# Shaping a minibinder for a Corynebacterium acetyltransferase

The target is the [ribosomal protein bS18]-alanine N-acetyltransferase of Corynebacterium, an enzyme that acetylates the N-terminus of a small ribosomal protein. The site is the exposed edge of a beta sheet, together with the helices and loops around it.

The target sequence, which may be one domain of the protein: MEQVLFAGDSPWTARMFHRELASPVSAYFGCDCDGMLVAYLGIGIRGPRNDPEFEILTIGCDPAYQRRGLARRLMGHAVHIAEKAHGPVYLEVRCDNDPAIALYRSFGFTIAGVRKNYYQPSGADAFTMVRPAV

The starting minibinder, 65 residues long: NSKPKWYALILDENGELVKIPVDPEEVTAKEALKEIKKVYKKMKKTPETEERMQNHLDLVSLLLQ

Backbone model:
Amino acid sequence: MEQVLFAGDSPWTARMFHRELASPVSAYFGCDCDGMLVAYLGIGIRGPRNDPEFEILTIGCDPAYQRRGLARRLMGHAVHIAEKAHGPVYLEVRCDNDPAIALYRSFGFTIAGVRKNYYQPSGADAFTMVRPAV
Amino acid sequence: NSKPKWYALILDENGELVKIPVDPEEVTAKEALKEIKKVYKKMKKTPETEERMQNHLDLVSLLLQ
Repeated sequence: MEQVLFAGDSPWTARMFHRELASPVSAYFGCDCDGMLVAYLGIGIRGPRNDPEFEILTIGCDPAYQRRGLARRLMGHAVHIAEKAHGPVYLEVRCDNDPAIALYRSFGFTIAGVRKNYYQPSGADAFTMVRPAV
Repeated sequence: NSKPKWYALILDENGELVKIPVDPEEVTAKEALKEIKKVYKKMKKTPETEERMQNHLDLVSLLLQ
């Protein structure tokens, strides 16, 4: 939701995936519709393997495929992973992204803090949100 | 209109994107983990690739529980 994904058509999108997919502390999941990758979720894992913490690094959906509940389903996957491991989930989101904040609240996230000038180059502020371990 | 299909996204030994099915309705955890291990088996063994593999295995195992 903070990024627009253009499945199959953009070298910039593929280059972004290659950099992110090379990270040892993250994993990406994707959703194909009509033979195209239209939504994705990057999730990071930190801490000891018997007490992990999770971070939603990015979540995106092609504008043409929005309103199909794909972001909600991706969040469901992330929460499912965290629940099975009994770990908390953290994320950052633009303070003015009301739809995303509402989505995260519906999964039990709450605002834990503010990071000033978190997003670059825009300088936009971010909320830090946390879903406690269950 | 086909239903959305879910994949784990992994770079292989040539830096190419591989999509591993992880839809609970279509694959078991055992099947998905086997396919992930096949991709990593072809890669050079370094501390980085071993850690990346284990993280993918852990996350997919949790996803499919």

The binder's first strand pairs with the target's edge strand through backbone hydrogen bonds to Tyr28, Gly30 and Asp32. Its second helix runs from target Pro24 across a hydrophobic patch that includes Phe29, Ile45 and Ile81.

All structures and binding effects here come from computation, with none measured. Each design modifies the current lead, meaning the best design so far, beginning with the starting sequence.

## Along the strand and helices

Where Tyr7 to Gln and Arg52 to Val are made together, predicted affinity is preserved. Gln7 keeps the first strand's backbone bond to target Gly30 and its contact with Asp32. On the second helix, Val52 still meets target Pro24 but gives up arginine's hydrogen bond to the Ala22 backbone, which therefore looks dispensable. Neither replacement is kept.

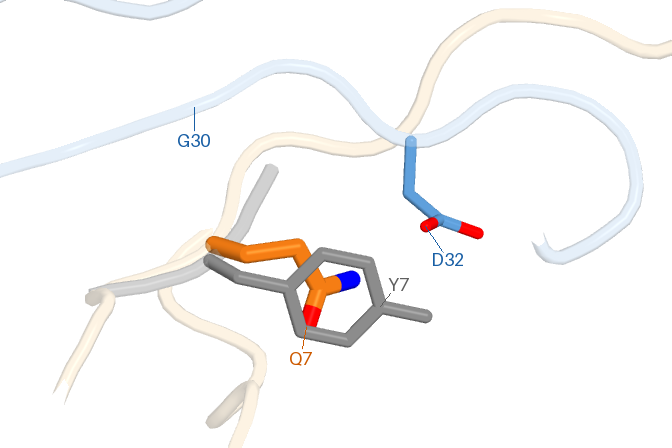
Tyr7 to Gln beside target Gly30 and Asp32, with the old side chain gray, the new one orange and target residues blue. Throughout, dashed lines are the polar contacts of just the one model drawn; the text counts only contacts that most of the models share.

Between the current lead and a design with Leu9 to Val and Asn55 to Asp, neither is predicted to bind better. Val9 keeps the strand's bond to target Tyr28 and exchanges contact with Gly30 for Phe17. On the helix, Asp55 trades a hydrogen bond to target Pro24 for one to Ser26 and a salt bridge with Arg49. Gains and losses may cancel, and the lead stands.

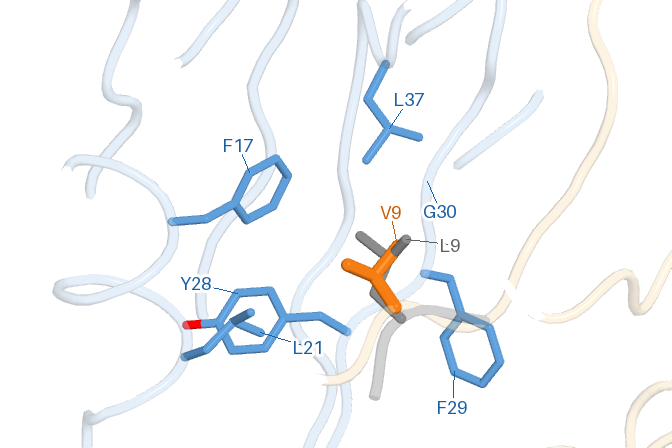
Leu9 to Val among target Phe17, Tyr28, Phe29, Gly30 and Leu37.

Set against the current lead, Lys30 to Glu is indistinguishable in modelled binding and is not adopted. Neither side chain at this first-helix position has a lasting contact with the target, which probably explains why reversing the charge matters so little.

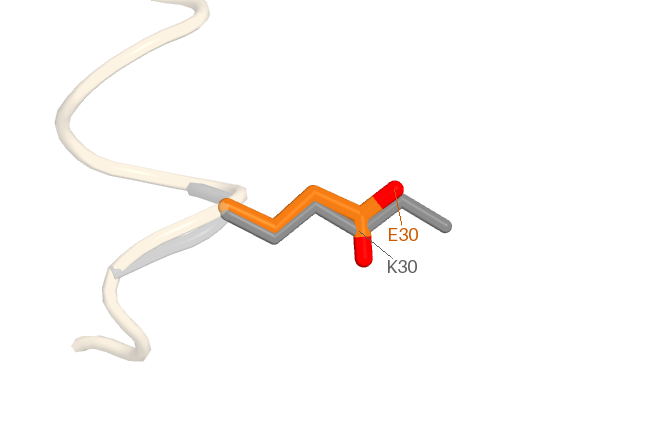
Lys30 to Glu, with no target residue near enough to draw.

Glu51 to Pro leaves an equally good binder by prediction. Glutamate rests against target Pro24, whereas proline only grazes it, and binder Leu9 picks up target Phe17. Proline often disrupts helices, but this spot on the second helix seems to tolerate it. The lead keeps Glu51.

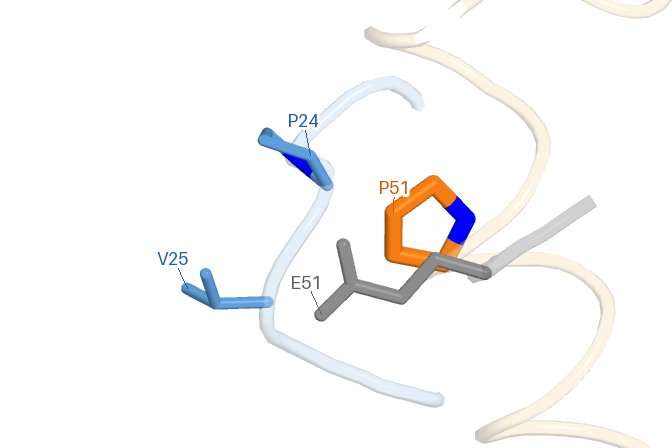
Glu51 to Pro next to target Pro24 and Val25.

The Leu11 to Tyr design is no different from the current lead in computed binding. This first-strand leucine touches target His18 and Leu21, and the larger ring also reaches Phe17. The extra contact brings no evident benefit, so leucine stays.

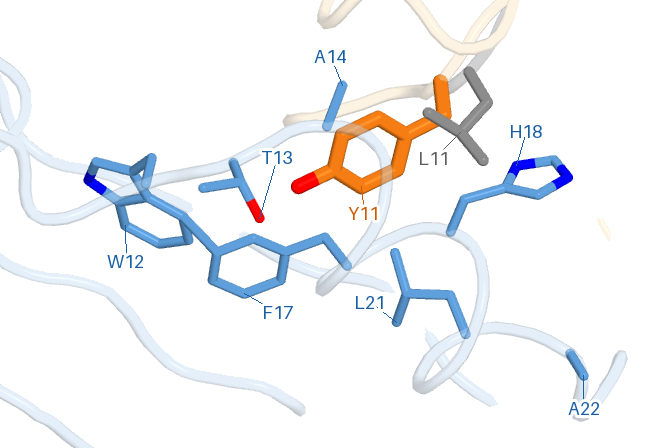
Leu11 to Tyr facing target Phe17, His18 and Leu21.

## The hydrophobic patch and the sheet edge

Next comes Leu59 to Ile, and the result is a tighter predicted binder than the current lead. This second-helix residue keeps target Ala27, Ile45 and Ile81, loses Phe54, and gains Phe29 and Ile43. Isoleucine is the same size as leucine but branches closer to the backbone, a shape that may suit this hydrophobic hollow better. This design becomes the current lead.

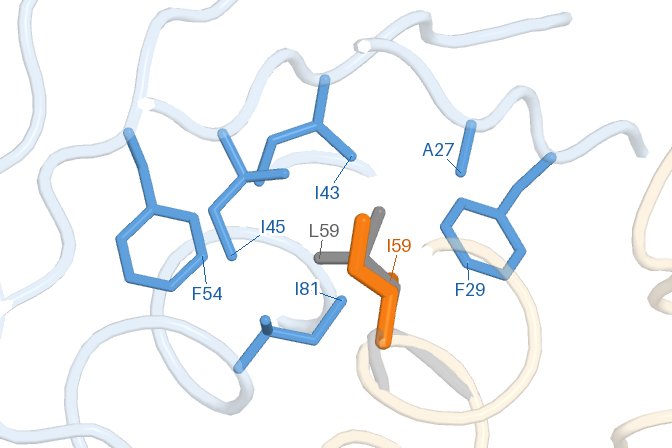
Leu59 to Ile among target Ala27, Phe29, Ile43, Ile45, Phe54 and Ile81.

With Tyr7 to His and Leu62 to Thr, predicted affinity slips. His7 retains tyrosine's contacts. Near the end of the second helix, Thr62 still touches target Ile81 and Lys84 but loses Ala85, and the backbones of binder residues 62 and 63 no longer bond to target His80. A small, polar residue may cover this surface poorly, though this design alone cannot separate the replacements. Both are dropped.

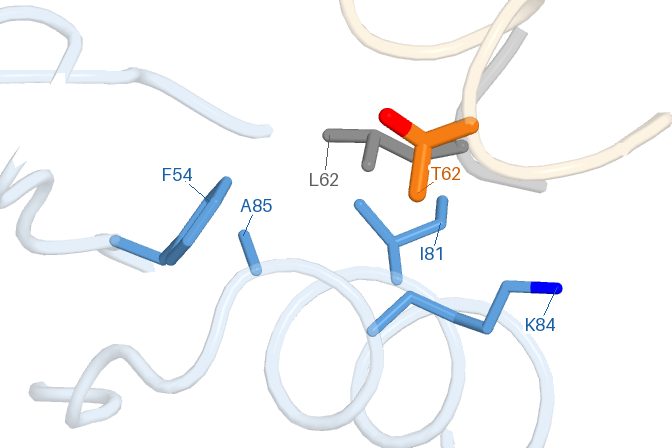
Leu62 to Thr near target Phe54, Ile81, Lys84 and Ala85.

Of the current lead and the Lys19 to Asp design, the lead is the better predicted binder. Lys19 reaches from the second strand to form a salt bridge with target Asp32, while aspartate makes no stable contact. Losing that attraction, and perhaps bringing like charges together, is the likely cost. Lysine stays.

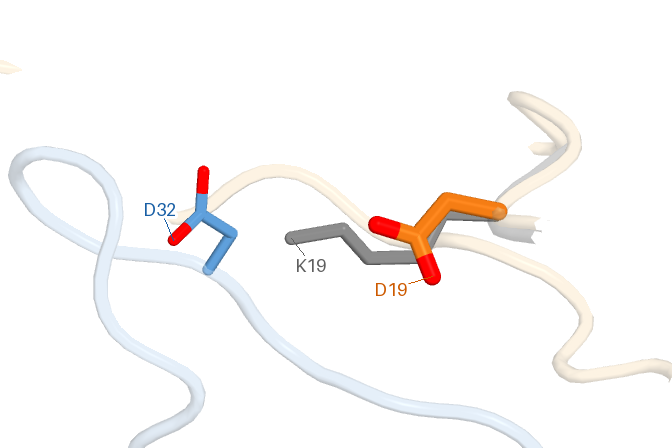
Lys19 to Asp opposite target Asp32.

A design with Lys5 to Tyr and Leu11 to Ile is compared with the current lead, and its computed binding is inferior. Tyr5 loses the backbone bond to target Asp32 and only brushes the edge strand. Ile11 keeps target His18 and Leu21 but loses Ala22. Binder Ser2 also lets go of target Asp34, so the start of the strand pairing may be fraying. Either replacement could be responsible, and neither is kept.

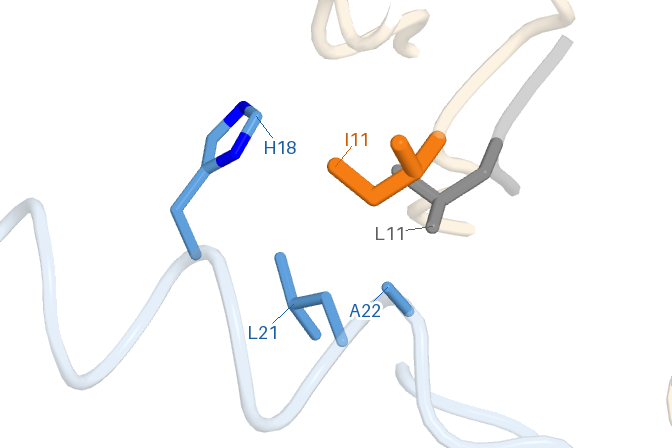
Leu11 to Ile beside target His18, Leu21 and Ala22.

Ile59 to Asn leaves a weaker predicted binder. Asparagine still touches target Ala27 and Ile81 but loses Phe29, Ile43 and Ile45. A polar amide is costly to bury without hydrogen-bond partners, and it probably fills the hollow less well. The lead retains Ile59.

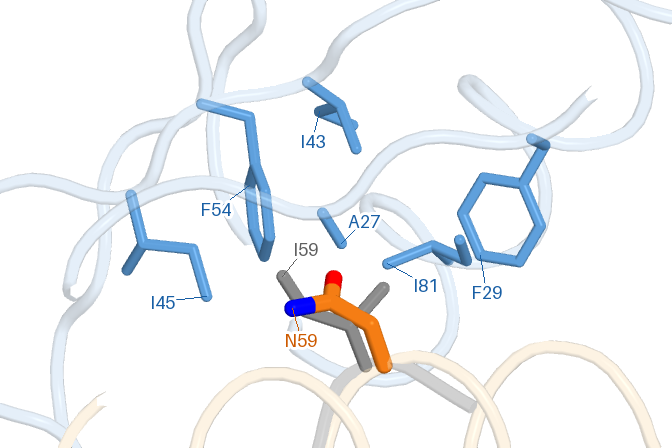
Ile59 to Asn among target Ala27, Phe29, Ile43, Ile45 and Ile81.

The design combining Arg52 to Leu and Leu62 to Tyr matches the current lead in expected binding and is set aside. Leu52 leaves target Ala22, Ser23 and Pro24 for Ser26. Tyr62 loses the backbone bond to target His80 but keeps Ile81, Lys84 and Ala85 and adds Phe54. Alongside the threonine design, this suggests that a large side chain matters more at position 62 than that bond does.

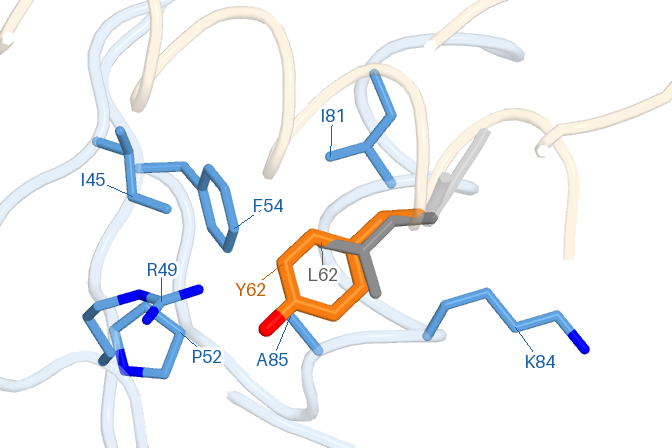
Leu62 to Tyr near target Phe54, Ile81, Lys84 and Ala85.

The replacement under test is now Leu63 to Ile, and the result is predicted to bind more loosely than the current lead. Isoleucine keeps target Phe29 and Ile81 but loses His77 and the backbone bond to His80, and some contacts shift around the binder's strands. Branching near the backbone may fit poorly at this end of the helix, even though the same swap helps at position 59. Leu63 remains.

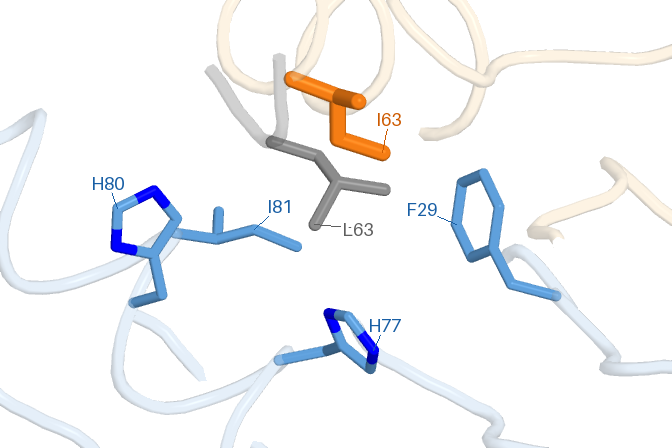
Leu63 to Ile beside target Phe29, His77, His80 and Ile81.

## The N-terminus and the paired strand

When Asn1 to Leu is made, modelled affinity holds steady. At the tip of the binder's opening loop, asparagine only skims target Arg68, while leucine lies against it. A contact at a presumably mobile chain end may be worth little, and the lead is unchanged.

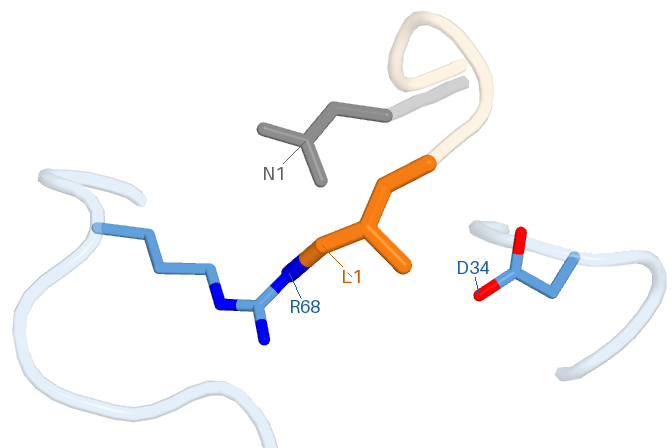
Asn1 to Leu near target Asp34 and Arg68.

Between the current lead and Lys5 to Arg, the prediction favors neither. Both residues bond to target Asp32 through the backbone, so exchanging one long, positive side chain for another leaves the strand pairing intact. Lys5 is retained.

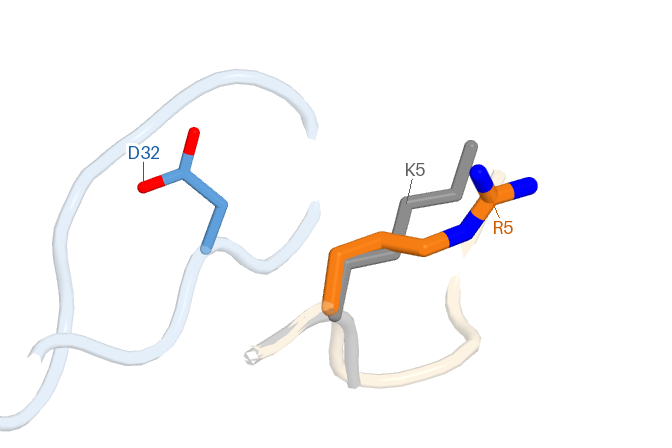
Lys5 to Arg beside target Asp32.

Set against the current lead, Tyr7 to His with Val60 to Met is indistinguishable in predicted binding. His7 again keeps target Gly30 and Asp32, and on the helix Met60 touches target Phe29 as valine does. Neither is adopted. Histidine's apparent harmlessness here points toward Thr62 as the cause of the earlier decline, although Met60 could be masking a cost.

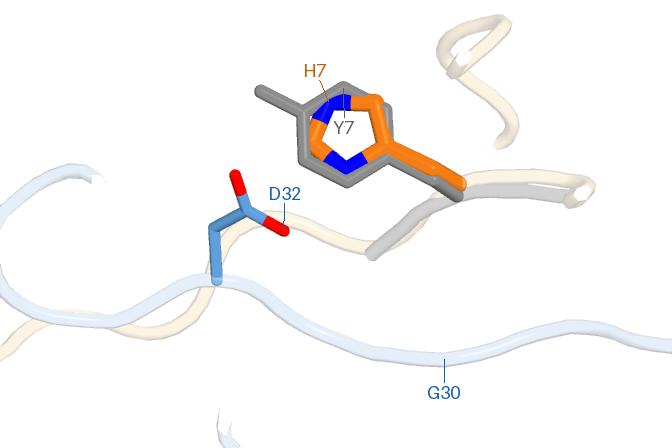
Tyr7 to His beside target Gly30 and Asp32.

Asn1 to Gly and Ile10 to Leu together yield a stronger predicted binder. Gly1 gives up a faint touch on target Arg68, and position 10, on the first strand, has no persistent target contact before or after. Elsewhere, binder Gln54 now meets target Arg49. These contacts do not really explain the gain, and neither replacement can be credited alone. Both enter the current lead, joining Ile59.

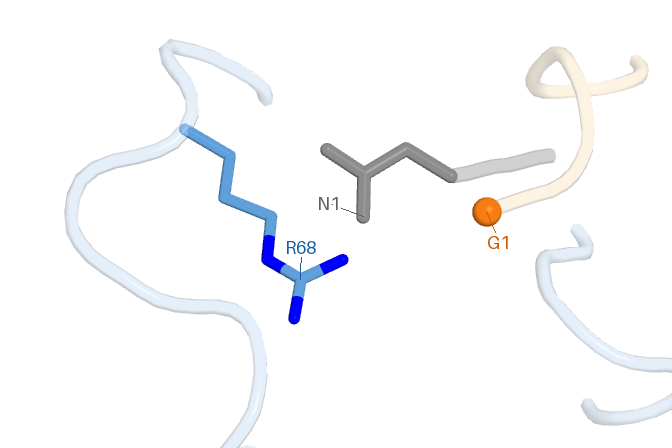
Asn1 to Gly near target Arg68.

The Ala8 to Leu design is computed to bind more strongly than the current lead. Both side chains point from the first strand toward target Phe29, but leucine offers more hydrophobic surface and plausibly fills space beside the ring. Binder Val22 now touches that ring while Val60 leaves it, and binder Leu9 gains target Phe17. Leu8 is carried forward into the current lead.

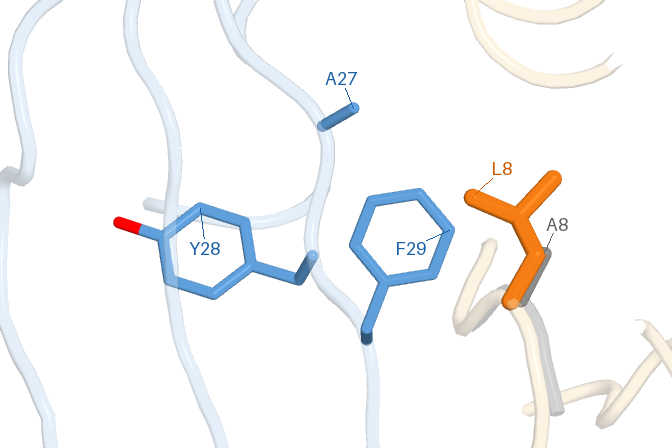
Ala8 to Leu beside target Ala27, Tyr28 and Phe29.

With Tyr7 to Trp under evaluation, the result is predicted to bind as tightly as the current lead. Tryptophan preserves the backbone bond to target Gly30 and the contact with Asp32, and adds a hydrogen bond to that aspartate. The new bond may merely replace one to water. Tyr7 stays.

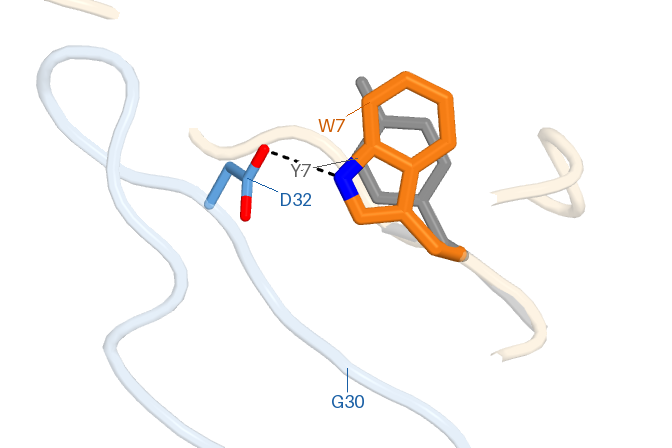
Tyr7 to Trp beside target Gly30 and Asp32.

## The whole interface

The best design overall carries Asn1 to Gly, Ala8 to Leu, Ile10 to Leu and Leu59 to Ile. It is predicted to bind far better than the starting design, and its interface is modelled with confidence.

Its sequence: GSKPKWYLLLLDENGELVKIPVDPEEVTAKEALKEIKKVYKKMKKTPETEERMQNHLDIVSLLLQ

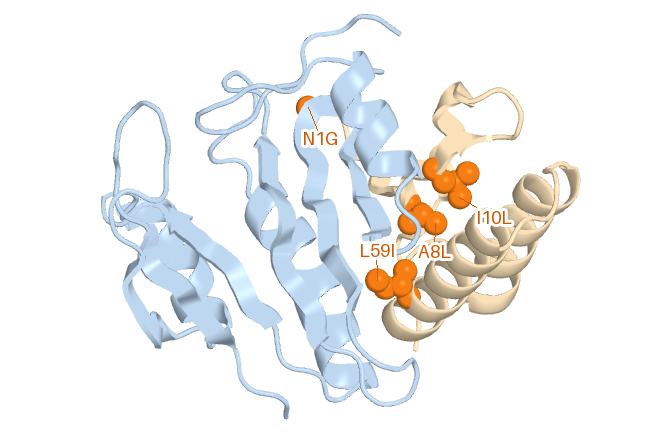
The final complex, with the target pale blue, the binder pale orange and side chains that differ from the start as orange spheres.

The predictions favor a binder that extends the target's sheet, with the backbones of positions 5, 7 and 9 bonded to target Asp32, Gly30 and Tyr28. Position 7 accepts varied side chains, while position 8 does better with leucine than alanine against target Phe29. A positive residue at 19 complements target Asp32. Gly1 and Leu10 are favored as a pair, for reasons that remain unclear.

On the second helix, the predictions favor hydrophobic side chains of particular shapes: isoleucine at 59, leucine at 63, and probably something large, such as leucine or tyrosine, at 62. They count against a polar residue at 59, an acid at 19 and isoleucine at 63, and more tentatively against threonine at 62 or changes that loosen the strand pairing at 5. Extra contacts from positions 1, 7 and 11 bring no predicted benefit, so the clearest gains lie in the hydrophobic fit around target Phe29.